Biochemist: The target is a cupin domain-containing protein from Alphaproteobacteria, with this sequence: MIPSSPGMIVEARGMTEGVKDASALYEVERRAQYGARPGFRITELQISPSQKVPWHYHSNIQDTFYVVEGTLRIFLQQPKEEVRLVRGQTFSVPPKRPHLVTNGGDTSAVFLVLQGIGDYDFVPLT

The starting minibinder is: MKKKKKKKKRKKLKDQLELLRAFIKFFMKADGSEEDKKNAKYIADFAKKHGLVKILIHIIKLIEKALPVNPADMEFLEELKKALKK

Backbone model:
Amino acid sequence: MIPSSPGMIVEARGMTEGVKDASALYEVERRAQYGARPGFRITELQISPSQKVPWHYHSNIQDTFYVVEGTLRIFLQQPKEEVRLVRGQTFSVPPKRPHLVTNGGDTSAVFLVLQGIGDYDFVPLT
Amino acid sequence: MKKKKKKKKRKKLKDQLELLRAFIKFFMKADGSEEDKKNAKYIADFAKKHGLVKILIHIIKLIEKALPVNPADMEFLEELKKALKK
Repeated sequence: MIPSSPGMIVEARGMTEGVKDASALYEVERRAQYGARPGFRITELQISPSQKVPWHYHSNIQDTFYVVEGTLRIFLQQPKEEVRLVRGQTFSVPPKRPHLVTNGGDTSAVFLVLQGIGDYDFVPLT
Repeated sequence: MKKKKKKKKRKKLKDQLELLRAFIKFFMKADGSEEDKKNAKYIADFAKKHGLVKILIHIIKLIEKALPVNPADMEFLEELKKALKK
């Protein structure tokens, strides 16, 4: 069973309270943050083919993804959408839009996430 | 040979990450000082040496579009763009 959740409808009845530090909520091969200012931050993530950033949304900030190496498959709701990003491609997710970030290939994916404008939180879905 | 291409890809990725990490660090601490000019020159020189100018320009434009850049940030990014065009 390969496609576990493409186009899956995710109920937005999860936690109503977001967290300020999501590092304990999912596993990655590497995470680095090169500073943060009031209202924005830039994070580098590396995920294996089996790792993912689970279904979540951010209350205030937009995510902008930039793929450095490998492939991302991003699944979204409201509306339902699936996006595949390869090296050099970008995609932005507005605040409050649920999304799931997965590896779209068979090697590690390395990407940047530009996050702003506003206070960061991570609101996982159930 | 496959081995040679694989090593070239890994070296290019390493250079790209080194550039991006250094650029982000310098950008996040930009304050309008003369140090900003030295840092912008270093980044521009690195990008030119390793063939990464287009990648860096793309990231600069993403930052300008996606983040709340202040005047010192804009000055740093403009100095960097100028150095890249030389």

Structural biologist: Every structure and outcome here is computed, with nothing measured in a lab.

Biochemist: Could changing the binder's L to I at position 13, M to A at 28 and D to Q at 73 weaken the interaction?

Structural biologist: Unlikely; predicted binding stays similar, so the start remains the running best. On helix 1, I13 still meets target E69, while the small A28 gives up target G35, A36, R37 and F40 for Y34. On helix 4, Q73 trades a salt bridge to target R37 for a hydrogen bond and reaches F40, perhaps compensating.

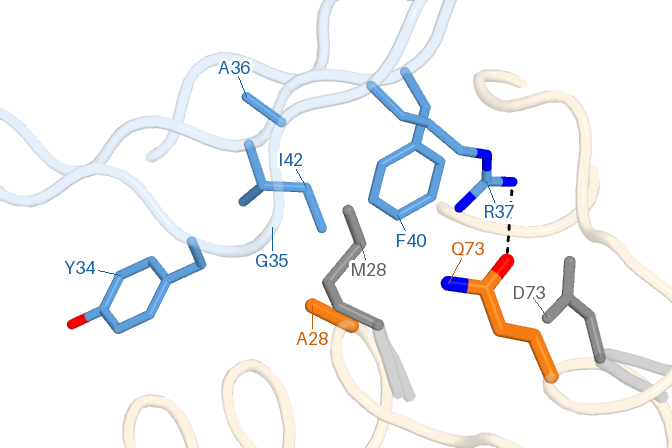
M to A at 28 and D to Q at 73 near target Y34, R37 and F40, with old side chains gray, new ones orange and target residues blue. Throughout, dashed lines are the polar contacts of just the one model drawn; some don't hold up in repeat predictions, and the text doesn't count them.

Biochemist: Claim: Q to F at position 16, I to V at 24 and M to L at 28 make a better binder. Agree or disagree?

Structural biologist: Disagree; it is predicted to bind far worse. F16 keeps target V68, but V24 loses target L112 and L28 no longer lies against A36 or R37. Shorter side chains may leave helix 1 fitting the target's strands less snugly.

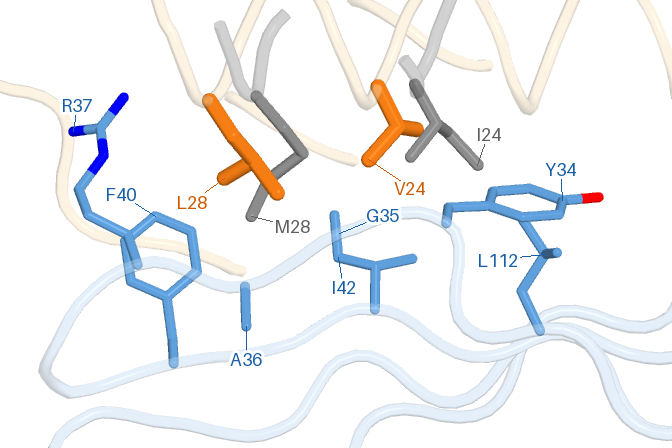
M to L at 28 and I to V at 24 near target Y34, F40 and L112.

Biochemist: Are L to Q at position 17, A to M at 30 and L to W at 67 tolerated without loss of affinity?

Structural biologist: No, predicted affinity drops sharply. Q17 adds a hydrogen bond to target E69, and M30 stays peripheral. In the loop after helix 3, L67 nestled against target F40, I42 and L114. W67 keeps only F40 and shifts toward I117, suggesting it is too bulky for that hydrophobic patch.

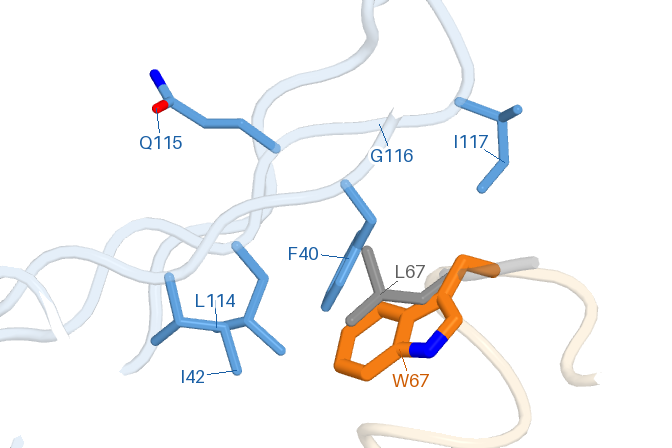
L to W at 67 near target F40, I42, L114 and I117.

Biochemist: Which direction does binding move with Q to R at position 16, L to D at 17 and A to V at 66?

Structural biologist: Steeply downward, in the prediction. R16 and D17 form salt bridges with target E69 and R30, and V66 settles against target T64 and L114. However, D17 abandons target V68 and sits near the like-charged E44, which loses its bridge to binder R21. The new charge pairs apparently cannot repay that disruption.

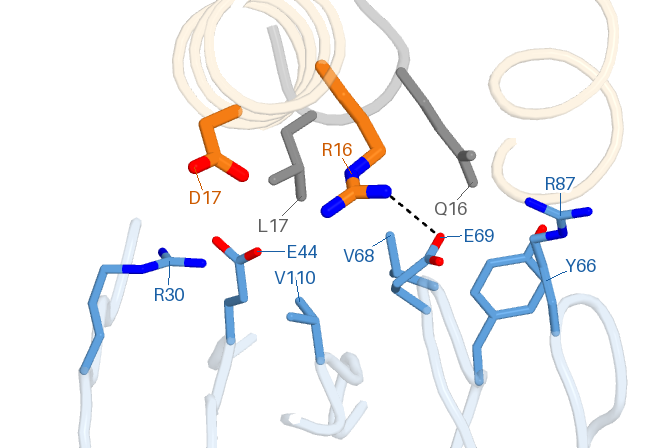
Q to R at 16 and L to D at 17 near target R30, E44, V68 and E69.

Biochemist: Will L to I at position 13, L to F at 20 and A to T at 66 let the binder engage more strongly?

Structural biologist: Yes, it is predicted to, and this variant becomes the running best. L20 reached only target V68, whereas the F20 ring spans Y66, V68 and L112. At the end of helix 3, T66 rests on target T64, which alanine only grazed. I13 keeps target E69, and binder Q16 gains a hydrogen bond to target R87. Fuller coverage of the strands plausibly helps, though no single substitution can be credited.

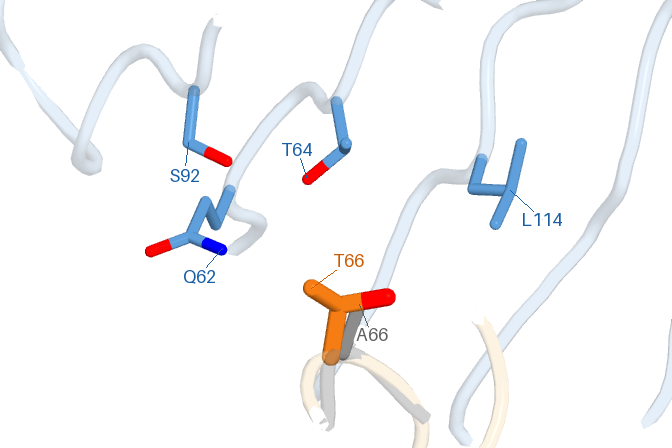
A to T at 66 near target Q62, T64 and L114.

Biochemist: What verdict would you give L to M at position 17, I to V at 63 and P to K at 68?

Structural biologist: Unfavourable; predicted binding falls a long way. M17 keeps leucine's contacts and adds target E44, while V63 stays marginal. Proline lay against target F40 and I117, but K68 finds no lasting partner, and a loop without proline may also be floppier.

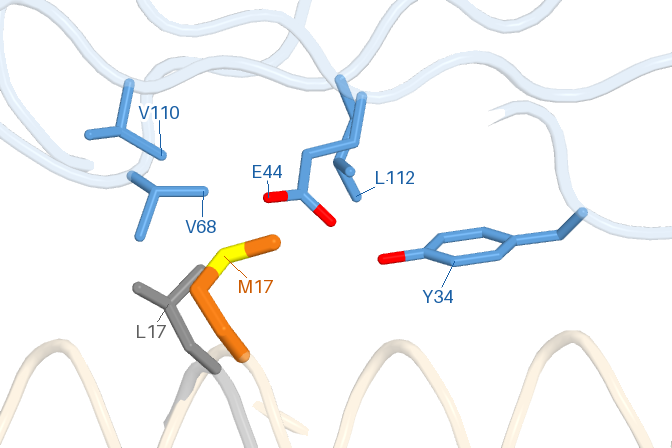
L to M at 17 near target E44, V68 and V110.

Biochemist: Could L to Q at position 67, N to T at 70 and D to Q at 73 weaken the interaction?

Structural biologist: Yes, the prediction is weaker binding. Q67 keeps target F40 but loses I42 and L114. T70 makes no stable contact, and Q73 gives up the salt bridge to target R37. Loosening hydrophobic and charged contacts together may be the cost.

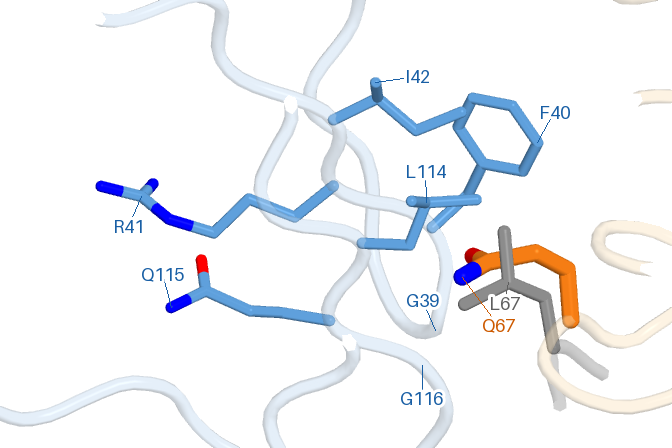
L to Q at 67 near target F40, I42 and L114.

Biochemist: Claim: L to M at position 17, I to V at 59 and L to F at 62 improve on the running best. Agree?

Structural biologist: Disagree; modelled binding is much worse. On helix 3, V59 and F62 keep their predecessors' partners. Yet M17 trades target V68 for E44, and binder F20 loses target Y66 and L112. The larger F62 may be crowding F20 off its site.

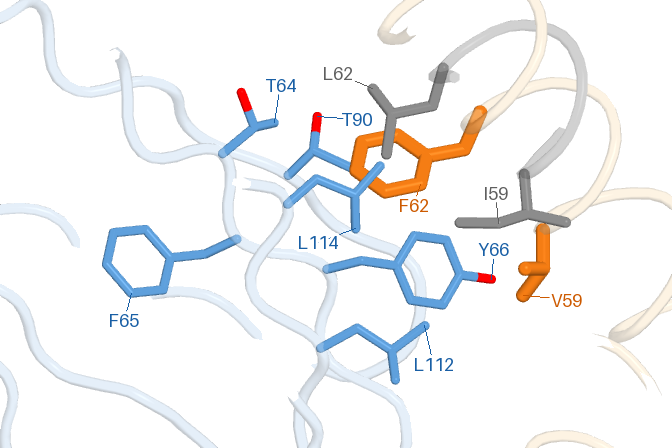
L to F at 62 and I to V at 59 near target T64, Y66, T90 and L114.

Biochemist: Are L to Y at position 17, R to Q at 21 and F to S at 27 tolerated?

Structural biologist: No, predicted affinity is far lower, and the binder cannot be placed reliably, so its new contacts are unknown. The substitutions remove R21's salt bridge to target E44, F27's ring against target F40, and the leucine against target V68 and V110, possibly too many anchors for helix 1.

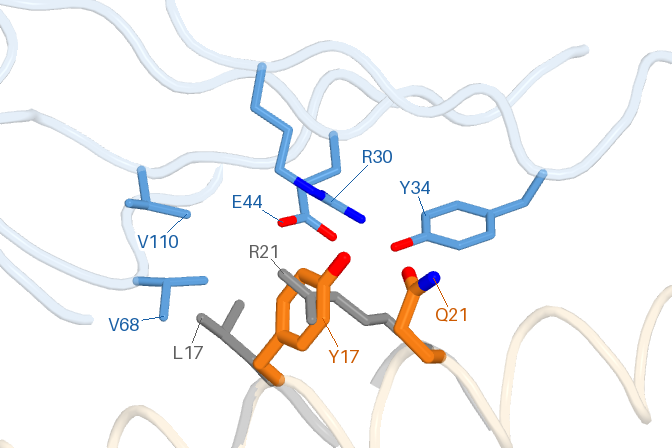
R to Q at 21 and L to Y at 17, overlaid on the earlier design's pose, near target R30, Y34, E44 and V68.

Biochemist: Which way does binding move with F to Y at position 20, I to V at 55 and L to F at 67?

Structural biologist: Sharply downward, as modelled. Y20 keeps its ring contacts and adds a hydrogen bond to target Y66, while V55 remains peripheral. F67, like tryptophan earlier, leaves target I42 and L114 for I117, again suggesting a poor fit for aromatics there.

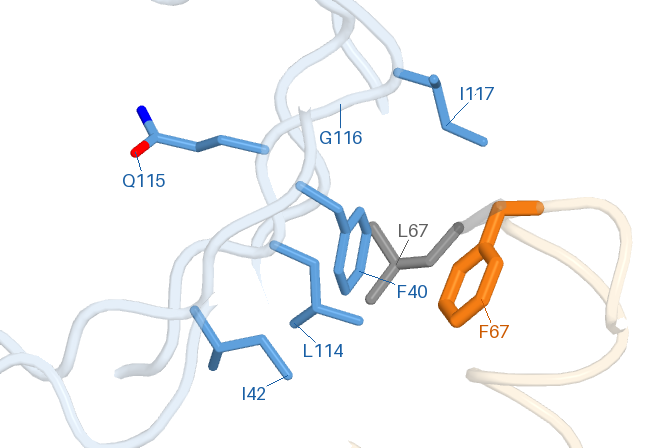
L to F at 67 near target F40, I42, L114 and I117.

Biochemist: Will L to R at position 17, F to H at 20 and K to D at 29 strengthen the engagement?

Structural biologist: No, it is expected to be far weaker, and the binder shifts position. R17 bridges to target E44, which binder R21 loses, and sits close to the positive target R30. The more polar H20 keeps only target V68, and D29 has no steady partner. Polar groups seem poor replacements for this hydrophobic pair.

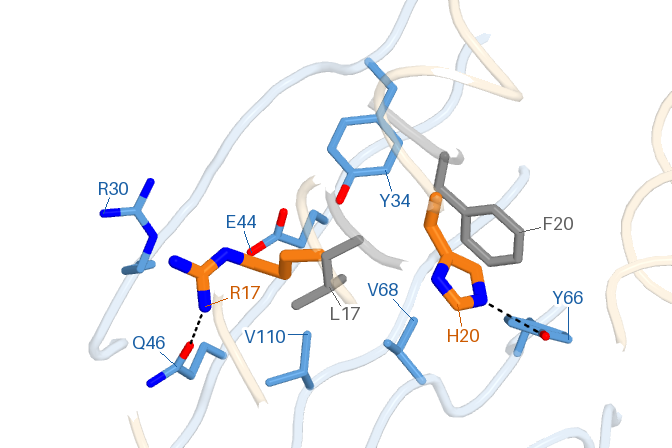
L to R at 17 and F to H at 20 near target R30, E44, Y66 and V68.

Biochemist: What is your verdict on I to L at position 24, I to R at 55 and I to L at 59?

Structural biologist: Favourable; predicted binding goes up, making this the running best. L24 retains target Y34, I42 and L112, and L59 moves from target Y66 to L112, which binder F20 releases. R55 lies against target R87, which isoleucine only brushed. Arginines can stack despite their like charge, so that contact or the rearranged leucines may help, but their shares cannot be separated.

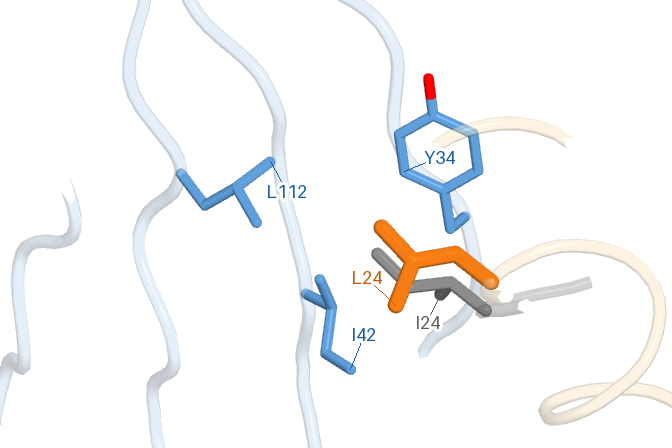
I to L at 24 near target Y34, I42 and L112.

Biochemist: Could Q to W at position 16, R to K at 55 and L to Q at 67 weaken the interaction?

Structural biologist: Yes, greatly, by prediction. W16 loses target V68 and the hydrogen bond to R87, moving onto target Y66 as binder F20 leaves it. K55 also lets go of target R87. Q67 keeps target F40 and I42 and hydrogen-bonds to the R41 backbone, so the damage may lie mostly around R87 and Y66.

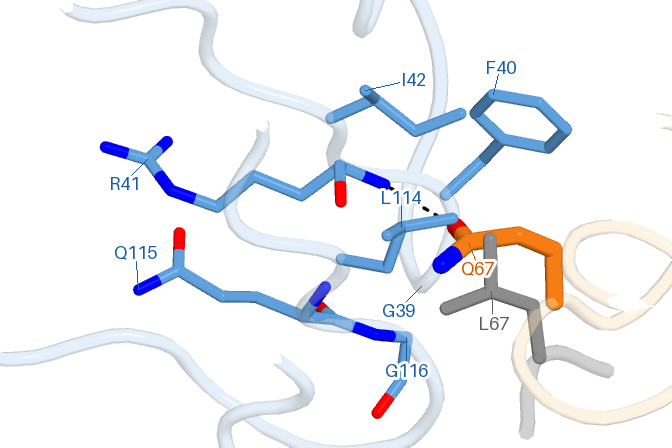
L to Q at 67 near target F40, R41 and I42.

Biochemist: Claim: K to E at position 9, L to Q at 67 and P to E at 68 make a better binder. Agree?

Structural biologist: Disagree; it is predicted to be about equal, so the running best stands. Previously unengaged, position 9 now forms a salt bridge with target R87. Q67 loses target L114 and Q115 but bonds to the R41 backbone. E68 leaves target F40 and I117 but, unlike proline, has a backbone NH, and makes a backbone hydrogen bond with target G39. Polar gains seem to balance lost packing.

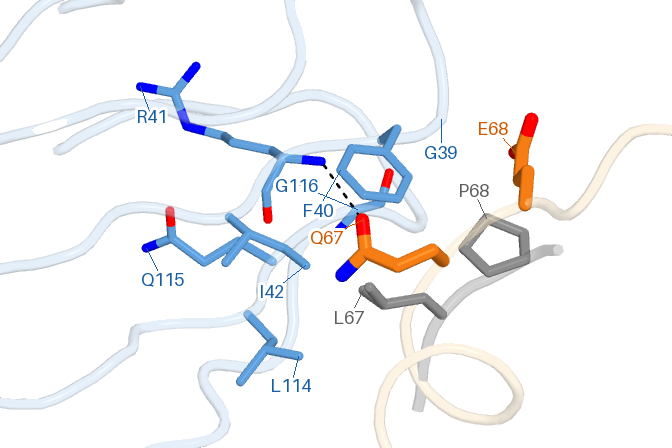
L to Q at 67 and P to E at 68 near target G39, F40 and R41.

Biochemist: Are M to A at position 28, L to Q at 67 and P to E at 68 tolerated?

Structural biologist: Yes, with predicted affinity essentially unchanged, so nothing carries forward. The loop again bonds to the backbone of target G39 and R41. A28 keeps target F40 but loses Y34 and G35. Alanine has now been tolerated twice there, so methionine's reach looks dispensable.

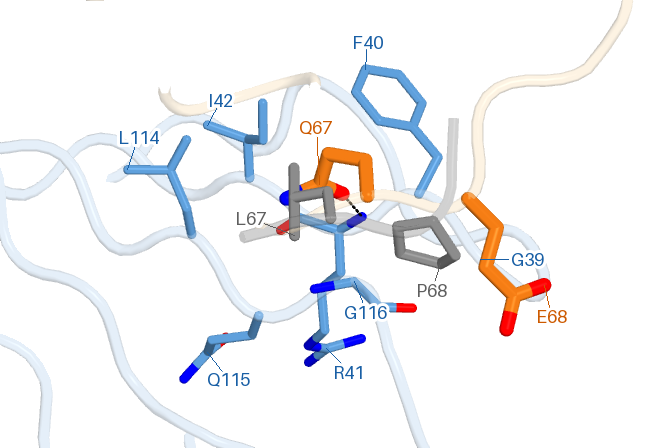
L to Q at 67 and P to E at 68 beside target G39, R41 and I42.

Biochemist: Which direction does binding move with K to S at position 61, L to Q at 67 and V to L at 69?

Structural biologist: Nowhere; the prediction stays flat and the running best holds. Neither S61 nor L69 makes lasting contact. Q67 again bonds to the target R41 backbone, while binder I63 and T66 pick up target I42 and L114. Glutamine therefore seems acceptable here even with P68 retained.

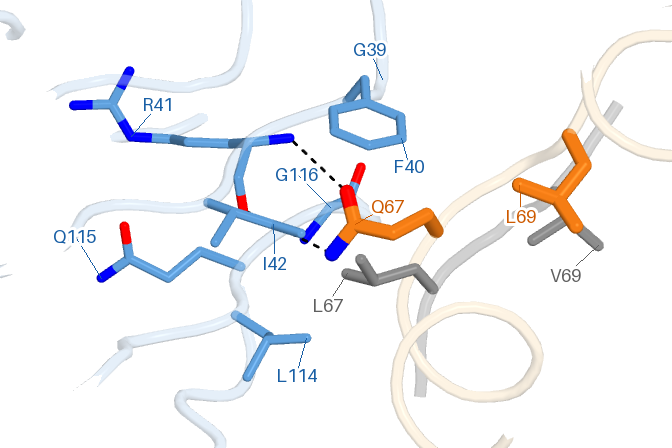
L to Q at 67 and V to L at 69 near target F40, R41 and I42.

Biochemist: Will F to L at position 20, K to E at 25 and P to E at 68 make the binder engage more strongly?

Structural biologist: No, less strongly in the model. L20 holds target V68 and gains L112 but loses Y66. E25 leans on target Y34, and E68 repeats its backbone bond to target G39. Since E68 was tolerated in other variants, I suspect the missing ring, although E25 could contribute.

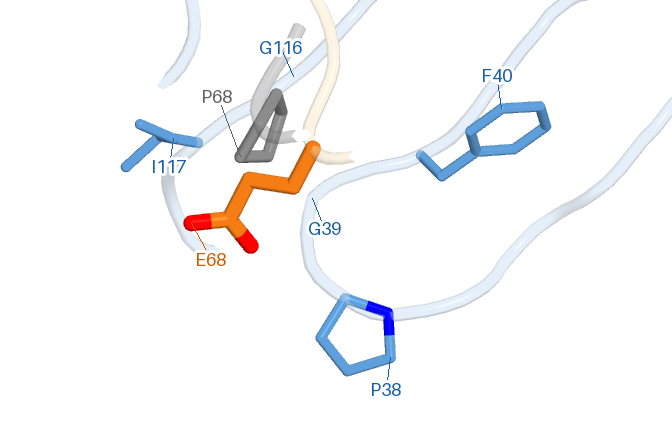
P to E at 68 near target G39, F40 and I117.

Biochemist: What verdict would you give R to W at position 21, M to F at 28 and R to K at 55?

Structural biologist: Unfavourable; computed binding drops steeply. F28 spreads further, adding target A36, R37 and I42. But W21, against target A32 and Y34, cannot form the salt bridge with E44, and K55 keeps the like charge near target R87 without the close contact. Those losses probably outweigh the extra coverage.

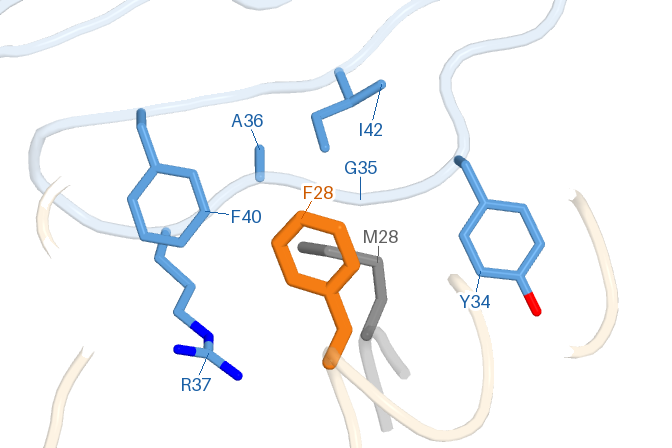
M to F at 28 near target Y34, R37, F40 and I42.

Biochemist: Which design is best overall?

Structural biologist: The one carrying I13, F20, L24, R55, L59 and T66, which has a confidently modelled interface and is predicted to bind better than the start: MKKKKKKKKRKKIKDQLELFRAFLKFFMKADGSEEDKKNAKYIADFAKKHGLVKRLIHLIKLIEKTLPVNPADMEFLEELKKALKK

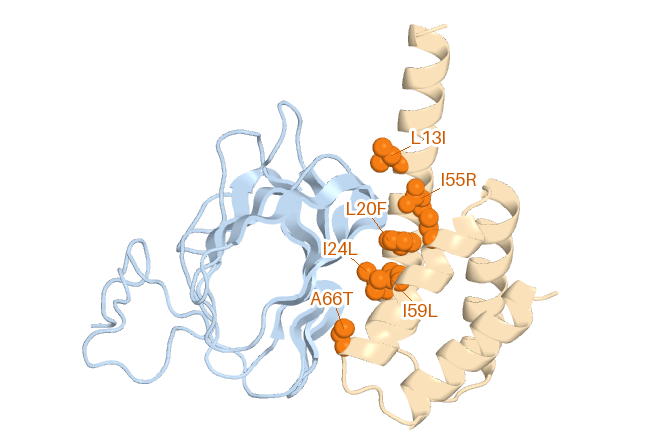
The final complex, with the target pale blue, the binder pale orange and side chains that differ from the start as orange spheres.

Biochemist: What does this target want from a binder?

Structural biologist: The predictions favor well-fitted hydrophobic side chains across its strands, though every substitution came in a group, so individual preferences are inferred. On helix 1, that means L17 and F20 over target V68 and Y66, L24 against Y34, I42 and L112, and F27 against F40. On helix 3, L59 covers target L112, L62 covers T64, Y66, T90 and L114, and T66 meets T64.

Around that core, they favor R21 paired with target E44, and Q16 and R55 beside target R87; D73 also pairs with target R37. The loop can either lie against target F40 through L67 and P68 or reach the neighbouring backbone through Q67 and E68, and position 28 can be small.

They argue against replacing L17 or R21, changing F20, putting aromatics at 16, 62 or 67, and using lysine at 55 or 68. Added salt bridges and hydrogen bonds do not seem to make up for disturbing the hydrophobic core.